# Mutations in a minibinder against a Peribacillus GPP34 family phosphoprotein

The target was a GPP34 family phosphoprotein from Peribacillus.

Target sequence: MRDIVIGEEFITLSEGRKIRFSFIGRKRIIQMYAVGGMFFDLLINNLIAFDEKNKIIVTDESYNSNNEALKQLLILINSKQPMTFKRWMRYLSIPSKNRRGLYTKLLAKSDNSEAAQERIVQRIRAELLEPEQVTVEIITLSLLLKSSKLLNQYFSSYEVKQLENRIKELKQNDHKRWKDIKNINKEIEFMDAIILTSAVVI

Starting binder sequence: PPPPLTPQERFDKAFDYALIAMDQIDDERDTDNISNAVLPKVVARLIELVRSDDKLYSKAEVRAIVEEAVKEEENN

A model of the two together, with the target as the first chain:
Amino acid sequence: MRDIVIGEEFITLSEGRKIRFSFIGRKRIIQMYAVGGMFFDLLINNLIAFDEKNKIIVTDESYNSNNEALKQLLILINSKQPMTFKRWMRYLSIPSKNRRGLYTKLLAKSDNSEAAQERIVQRIRAELLEPEQVTVEIITLSLLLKSSKLLNQYFSSYEVKQLENRIKELKQNDHKRWKDIKNINKEIEFMDAIILTSAVVI
Amino acid sequence: PPPPLTPQERFDKAFDYALIAMDQIDDERDTDNISNAVLPKVVARLIELVRSDDKLYSKAEVRAIVEEAVKEEENN
């Protein structure tokens, strides 16, 4: 099981940075991206999966993670009838104790220093720009950073273009990993559509 | 007495009500297939309404707006 927490690292990389404009406020947008990242952390580690109707189900009920935020999210998912990721994000986007509680637990773990940001950026750069095969975790985090307008604050236009090329190469060379990334990208695109709509200026 | 809500605050409440309505519609239909085009249409309508008057729209009024957008997308 990987120790990397996509939601946690998103919080770290959002610190002190301009995020995409949101009519519903910077705090809610960051919380939505971070909690969305937690869902992807669970999915990538096979703690949840999509059923035949694209609804999220828990596949490992052992709860042997020391991560309090992920543990609480698994409890929340089990407390309701299965729903799609789209519906989970709608449910959690409304001001709620659940979204705030999950975010608070993630924030308590995050390291918001510039040194932590640099370490995460260098890890992303090493995976995206090297000839080796890139992991689903790094692609997913990079796509969240792109959706939130953080990616161009850490990477040049050339490096962002390399992300697109790495995804294209993966499609051609590793069909199973491509299907996993395609499914995650579809869910990120839906999350982006909700957030983009909420960014309307009155 | 509390201060009147700003246009932004009125939009925020109506937007939250729209998300609730979309979940209610999906539950009632036992589906998860409201078009992604619905929410942008609803937002555009809510912006018009918030700009044109000082009314705070109820859950029921926002749901009617959402239902109209869902019906329009199904007829396209």
């Amino acid at each position: 099981m990987r120790d990397i927490v996509i939601g946690e690292e998103f919080i770290t990389l959002s610190e002190g940075r301009k995020i995409r404009f949101s009519f519903i406020g910077r705090k809610r947008i960051i919380q939505m991206y971070a909690v969305g990242g937690m869902f992807f952390d669970l999915l990538i580690n096979n703690l949840i999966a999509f059923d035949e109707k694209n609804k999220i189900i828990v596949t490992d009920e052992s709860y042997n993670s020391n991560n309090e935020a992920l543990k609480q999210l698994l409890i929340l998912i089990n407390s309701k009838q299965p729903m799609t990721f789209k519906r989970w994000m709608r449910y959690l986007s409304i001001p709620s104790k659940n979204r705030r509680g999950l975010y608070t637990k993630l924030l308590a773990k995050s390291d918001n220093s510039e040194a932590a940001q640099e370490r995460i950026v260098q890890r992303i750069r090493a995976e995206l720009l090297e000839p080796e095969q890139v992991t689903v975790e790094i692609i997913t985090l990079s796509l969240l950073l792109k959706s939130s307008k953080l990616l161009n604050q850490y990477f040049s236009s050339y490096e962002v273009k390399q992300l697109e090329n790495r995804i294209k190469e993966l499609k051609q060379n590793d069909h199973k990993r491509w299907k996993d990334i395609k499914n995650i990208n579809k869910e990120i695109e839906f999350m982006d559509a909700i957030i983009l709509t909420s960014a309307v200026v009155i | 007495p509390p201060p009147p809500l700003t246009p932004q605050e009125r939009f925020d409440k109506a937007f939250d009500y729209a998300l609730i309505a979309m979940d209610q519609i999906d539950d009632e239909r036992d589906t998860d297939n409201i078009s992604n085009a619905v929410l942008p249409k609803v937002v555009a309508r809510l912006i018009e309404l918030v700009r044109s008057d000082d009314k705070l729209y109820s859950k029921a009024e926002v749901r009617a707006i959402v239902e109209e957008a869902v019906k329009e997308e199904e007829n396209n």

All structures and effects on binding reported here were computed rather than measured.

## 1. p.Phe15Ala

The p.Phe15Ala variant underperformed the starting design, the initial baseline, in silico. It removed an aromatic ring from binder helix 1. Neither design could be placed reliably on the target, so contacts could not explain the difference.

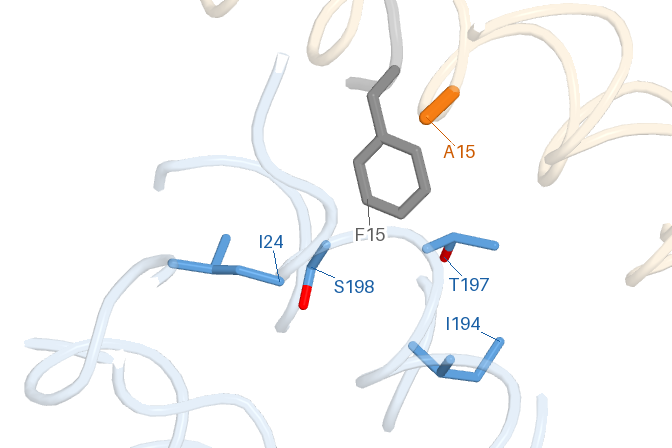
Binder p.Phe15Ala, with the old side chain in gray, the new one in orange and target Ile24, Ile194, Thr197 and Ser198 in blue. The close-ups each come from a single predicted structure, whose polar contacts are dashed; a bond that most other predictions lack is treated as absent in the text.

## 2. p.Met22Gly

Computed binding went down with p.Met22Gly, and the baseline was kept. Placement remained uncertain for both designs, although flexible glycine may have destabilized binder helix 1.

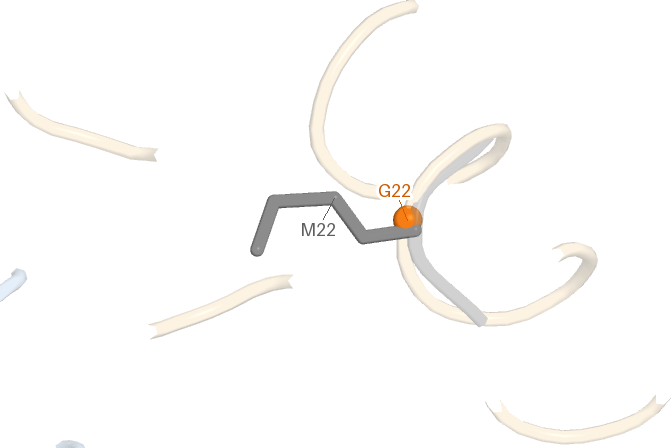
Binder p.Met22Gly, with the old binder laid onto the new pose and no target residue close enough to draw.

## 3. p.Ala37Glu/p.Glu74Asp

The p.Ala37Glu/p.Glu74Asp variant produced a predicted gain and became the baseline. The binder now adopted a defined pose, yet neither Glu37 in its helix 2 nor Asp74 in its helix 3 consistently touched the target. Direct contacts did not explain the gain, and neither mutation could be credited alone.

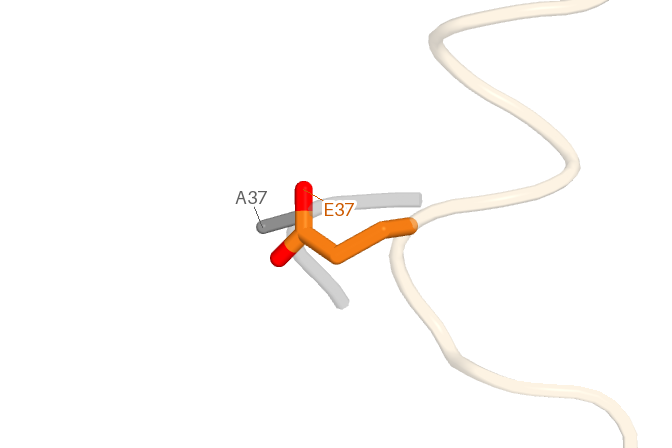
Binder p.Ala37Glu, with no target residue near enough to show.

## 4. p.Leu19Tyr/p.Asp23Tyr

The modelled interaction got much weaker with p.Leu19Tyr/p.Asp23Tyr, which was discarded. In the baseline's helix 1, Leu19 lay against target Ser93, while Asp23 formed a salt bridge with target Arg87 and touched target Ile94. The variant had no reliable placement, possibly because of added bulk, lost charge or both.

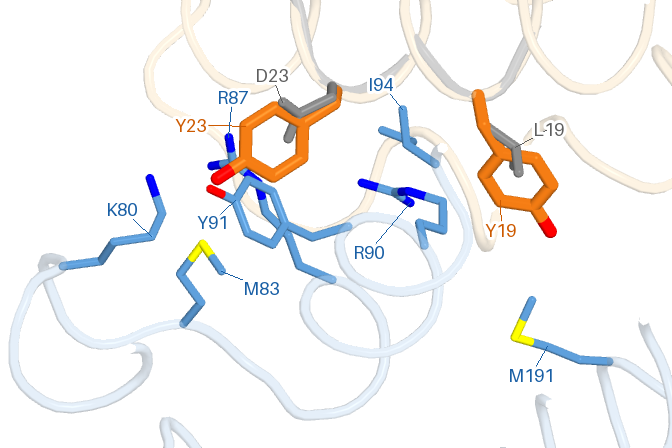
Binder p.Leu19Tyr/p.Asp23Tyr laid onto the earlier pose, near target residues including Arg87, Arg90, Tyr91 and Ile94.

## 5. p.Asp26Gln

The p.Asp26Gln mutation caused a large predicted loss. Binder Asp26, in helix 1, had formed salt bridges with target Arg87 and Arg90. Glutamine can form hydrogen bonds but carries no charge to complement these arginines, which may explain why the pose became uncertain.

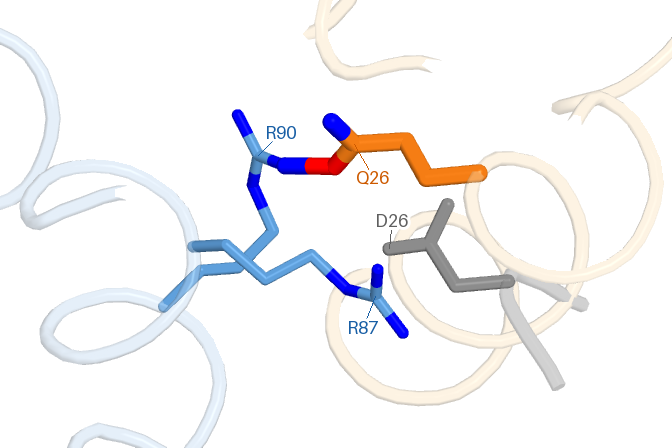
Binder p.Asp26Gln beside target Arg87 and Arg90.

## 6. p.Leu39Lys/p.Arg51Met

The predicted effect of p.Leu39Lys/p.Arg51Met was negative. In binder helix 2, Leu39 had rested against target Met191 and Arg51 had grazed target Val201; the variant lacked a dependable pose. Introducing a charge at a hydrophobic contact was a plausible cause, but the mutations were not tested separately.

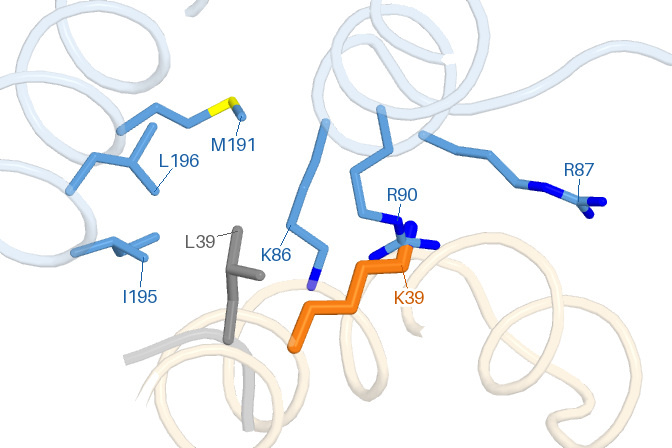
Binder p.Leu39Lys laid onto the earlier pose, with target residues including Arg90, Met191 and Ile195.

## 7. p.Leu19Gln

With p.Leu19Gln, computed binding went down sharply. Leu19 in binder helix 1 had contacted target Ser93, and its replacement left the binding geometry unresolved. Because glutamine is similar in size but polar, the result suggested that hydrophobic character mattered here.

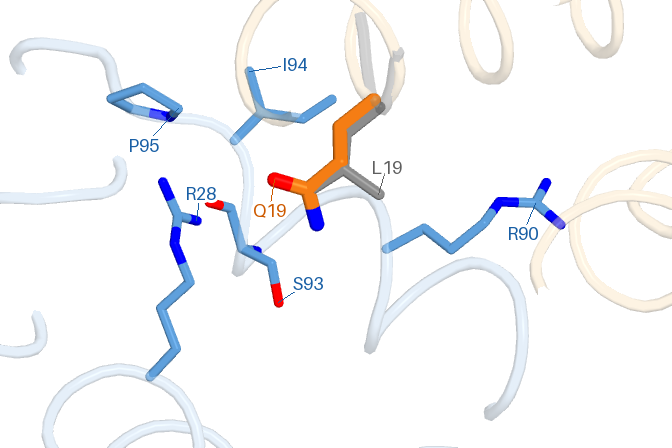
Binder p.Leu19Gln laid onto the earlier pose, among target Arg28, Arg90, Ser93, Ile94 and Pro95.

## 8. p.Phe11Arg

The p.Phe11Arg variant underperformed by a wide margin in silico. It could not be positioned with confidence, although Phe11 in binder helix 1 had made no persistent target contact that would explain this. An added positive charge may have been unfavorable near an arginine-rich target surface.

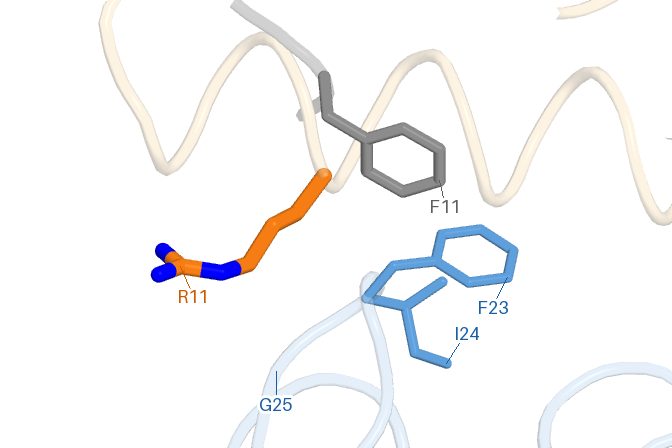
Binder p.Phe11Arg near target Phe23, Ile24 and Gly25.

## 9. p.Gln8Ser

Computed binding went up with p.Gln8Ser, which was added to the baseline. In binder helix 1, Gln8 had only brushed target Ile24, whereas Ser8 sat against it. The shorter side chain may have allowed a closer fit.

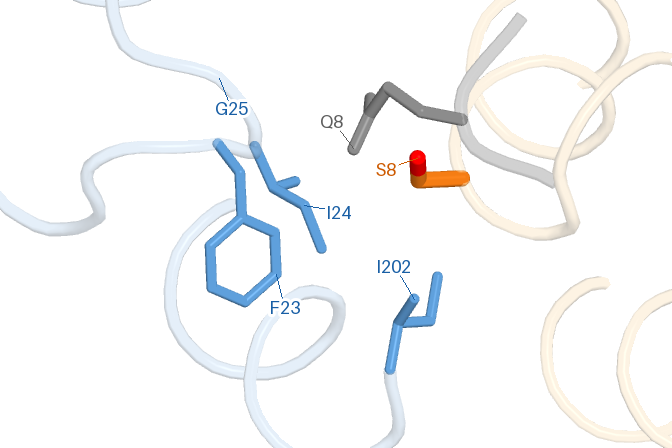
Binder p.Gln8Ser near target Phe23, Ile24, Gly25 and Ile202.

## 10. p.Pro40Ile

The modelled interaction got much stronger with p.Pro40Ile, and the mutation was carried forward. Pro40 in binder helix 2 had contacted target Phe190 and Ile194; Ile40 retained only the Phe190 contact.

Elsewhere, backbone hydrogen bonds appeared from binder Asp23 to target Arg87 and from binder Ile34 and Ser35 to target Arg90. Binder Asp26 lost its salt bridge to target Arg90, and binder Ile34 and Asn36 lost hydrogen bonds to target Lys86. Since proline constrains the backbone, its removal may have let the helix and preceding loop settle more favorably.

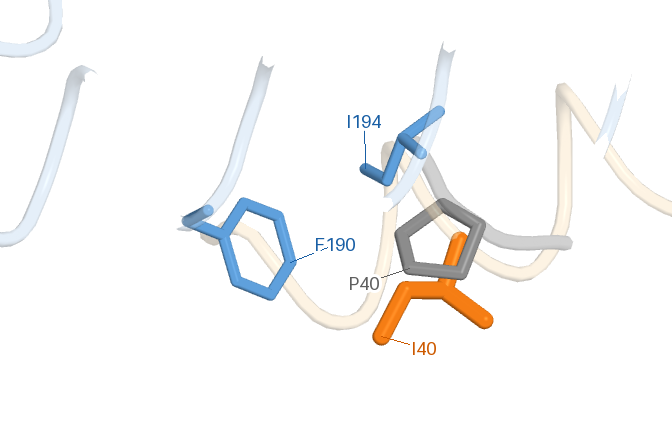
Binder p.Pro40Ile beside target Phe190 and Ile194.

## 11. p.Asp16Leu/p.Asp30Tyr

The p.Asp16Leu/p.Asp30Tyr variant gave a large predicted loss and was not retained. Asp16 in binder helix 1 had formed salt bridges with target Arg28 and Arg100 and touched target Pro95, while binder loop residue Asp30 had skimmed target Gln81. Neither replacement maintained a target contact.

The pose shifted, and new contacts, including a salt bridge from binder Asp23 to target Arg90, did not compensate. Losing the Asp16 charge seemed the likelier cause, although it was not isolated.

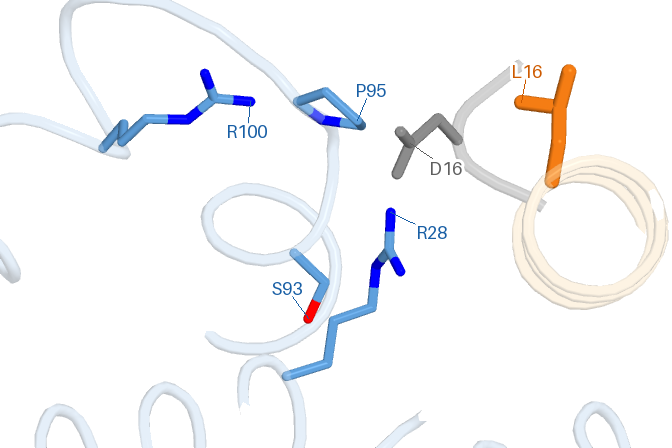
Binder p.Asp16Leu with target Arg28, Ser93, Pro95 and Arg100.

## 12. p.Asp23Pro

For p.Asp23Pro, the predicted effect was strongly negative. Binder Asp23 had formed salt bridges with target Arg87 and Arg99, hydrogen-bonded to that Arg87 through its backbone, and lain against target Tyr91 and Ile94. Proline removed the charge and probably distorted helix 1, and no trustworthy pose emerged.

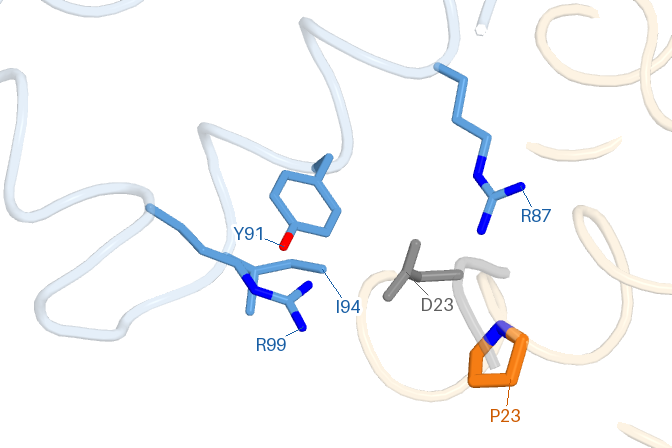
Binder p.Asp23Pro laid onto the earlier pose, with target Arg87, Tyr91, Ile94 and Arg99.

## 13. p.Ile34Glu/p.Asn36Ala

Under p.Ile34Glu/p.Asn36Ala, computed binding fell steeply. The backbone of binder loop residue Ile34 had hydrogen-bonded to target Arg90. Asn36, in binder helix 2, had hydrogen-bonded to target Arg90 and Glu187 and touched target Lys86 and Phe190. The variant's placement was uncertain; loss of the asparagine amide, a disturbed loop or both may have been responsible.

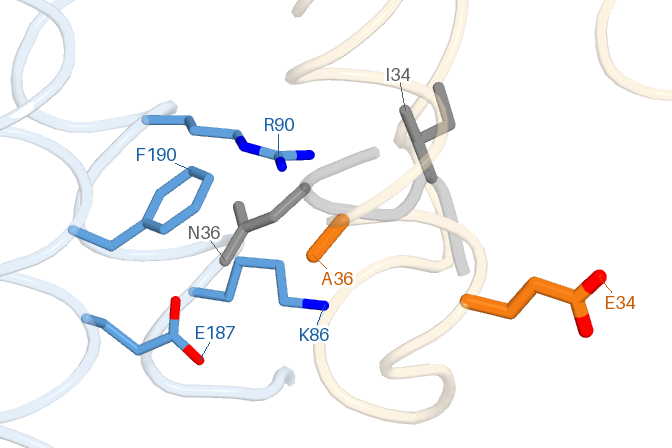
Binder p.Ile34Glu/p.Asn36Ala laid onto the earlier pose, with target Lys86, Arg90, Glu187 and Phe190.

## 14. p.Ile20Leu

The p.Ile20Leu mutation left computed binding essentially unchanged, and the baseline kept Ile20. Both side chains reached from binder helix 1 to target Ile94, suggesting that this hydrophobic contact tolerated either branching pattern.

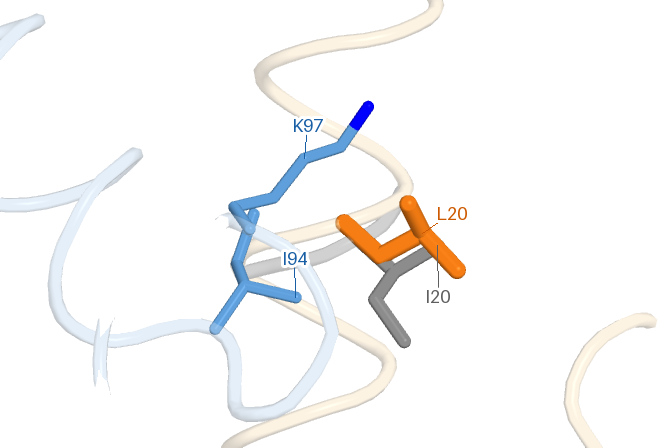
Binder p.Ile20Leu near target Ile94 and Lys97.

## 15. p.Ile20Arg

The modelled interaction got weaker with p.Ile20Arg. Binder Arg20 still touched target Ile94 and added a hydrogen bond to the backbone of target Pro95, while binder Asn33 gained contacts with target Thr84 and Arg87. However, binder Asp16 and Asp23 lost their salt bridges to target Arg100 and Arg99, respectively, and Asp23 lost contact with target Tyr91. The new positive charge may have disrupted these neighboring interactions.

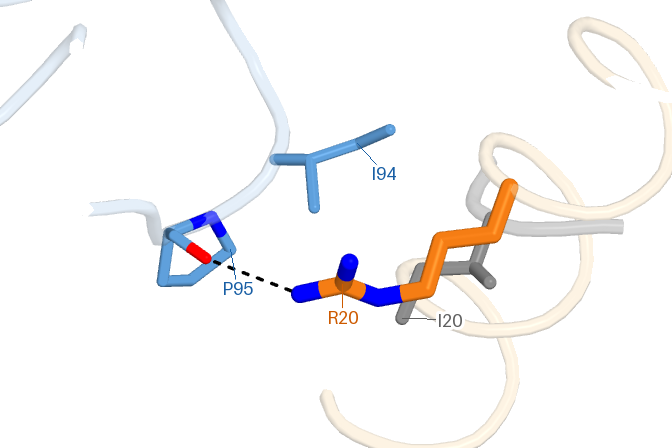
Binder p.Ile20Arg beside target Ile94 and Pro95.

## 16. p.Leu19Gly/p.Met22Leu

The p.Leu19Gly/p.Met22Leu variant greatly underperformed the baseline in silico. In binder helix 1, Leu19 had nestled against target Arg90, Ser93 and Ile94, and Met22 against target Arg90. The variant had no well-defined pose. Glycine probably cost both packing and helix stability, consistent with the other losses at position 19, although p.Met22Leu may have contributed.

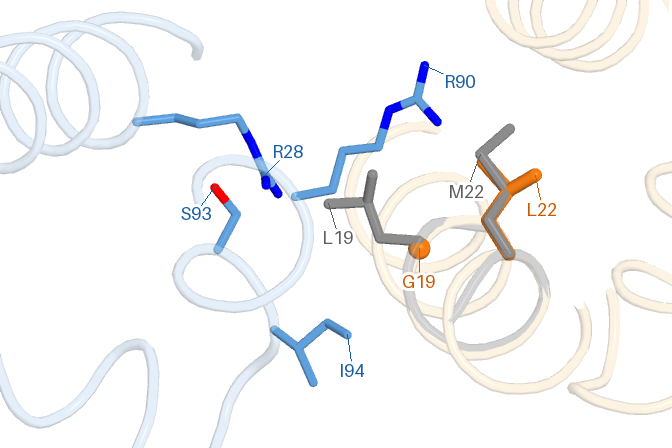
Binder p.Leu19Gly/p.Met22Leu laid onto the earlier pose, with target Arg28, Arg90, Ser93 and Ile94.

## Final design and predicted preferences

Variant 10, carrying p.Gln8Ser/p.Ala37Glu/p.Pro40Ile/p.Glu74Asp, was the best overall. It far outperformed the starting design in silico and had a confidently predicted interface.

Final binder sequence: PPPPLTPSERFDKAFDYALIAMDQIDDERDTDNISNEVLIKVVARLIELVRSDDKLYSKAEVRAIVEEAVKEEDNN

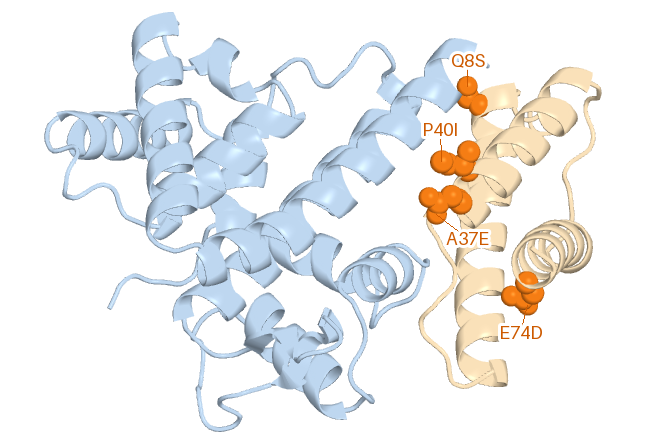
The final complex, with the target in pale blue, the binder in pale orange and side chains that differ from the start as orange spheres.

The predictions favored an acidic binder helix 1 facing the target's arginines: Asp16 paired with target Arg28 and Arg100, Asp23 with target Arg87 and Arg99, and Asp26 lay against target Arg87. Between these acids, they favored leucine at binder position 19 and isoleucine or leucine at 20, both against target Ile94. Earlier in the helix, small Ser8 and aromatic Phe11 were preferred, the latter contacting target Ser198 and Ile202 in the final model.

The binder's loop backbone and Asn36 amide supplied hydrogen bonds to target Arg90. In helix 2, hydrophobic Leu39, Ile40 and Val43 covered target Phe190, Met191 and Ile194, although only position 40 was tested alone, with isoleucine much preferred to proline.

The predictions disfavored removing the tested helix 1 acids, placing glycine or proline within that helix, truncating Phe15, making position 19 polar, and adding positive charge at binder positions 11, 20 and possibly 39.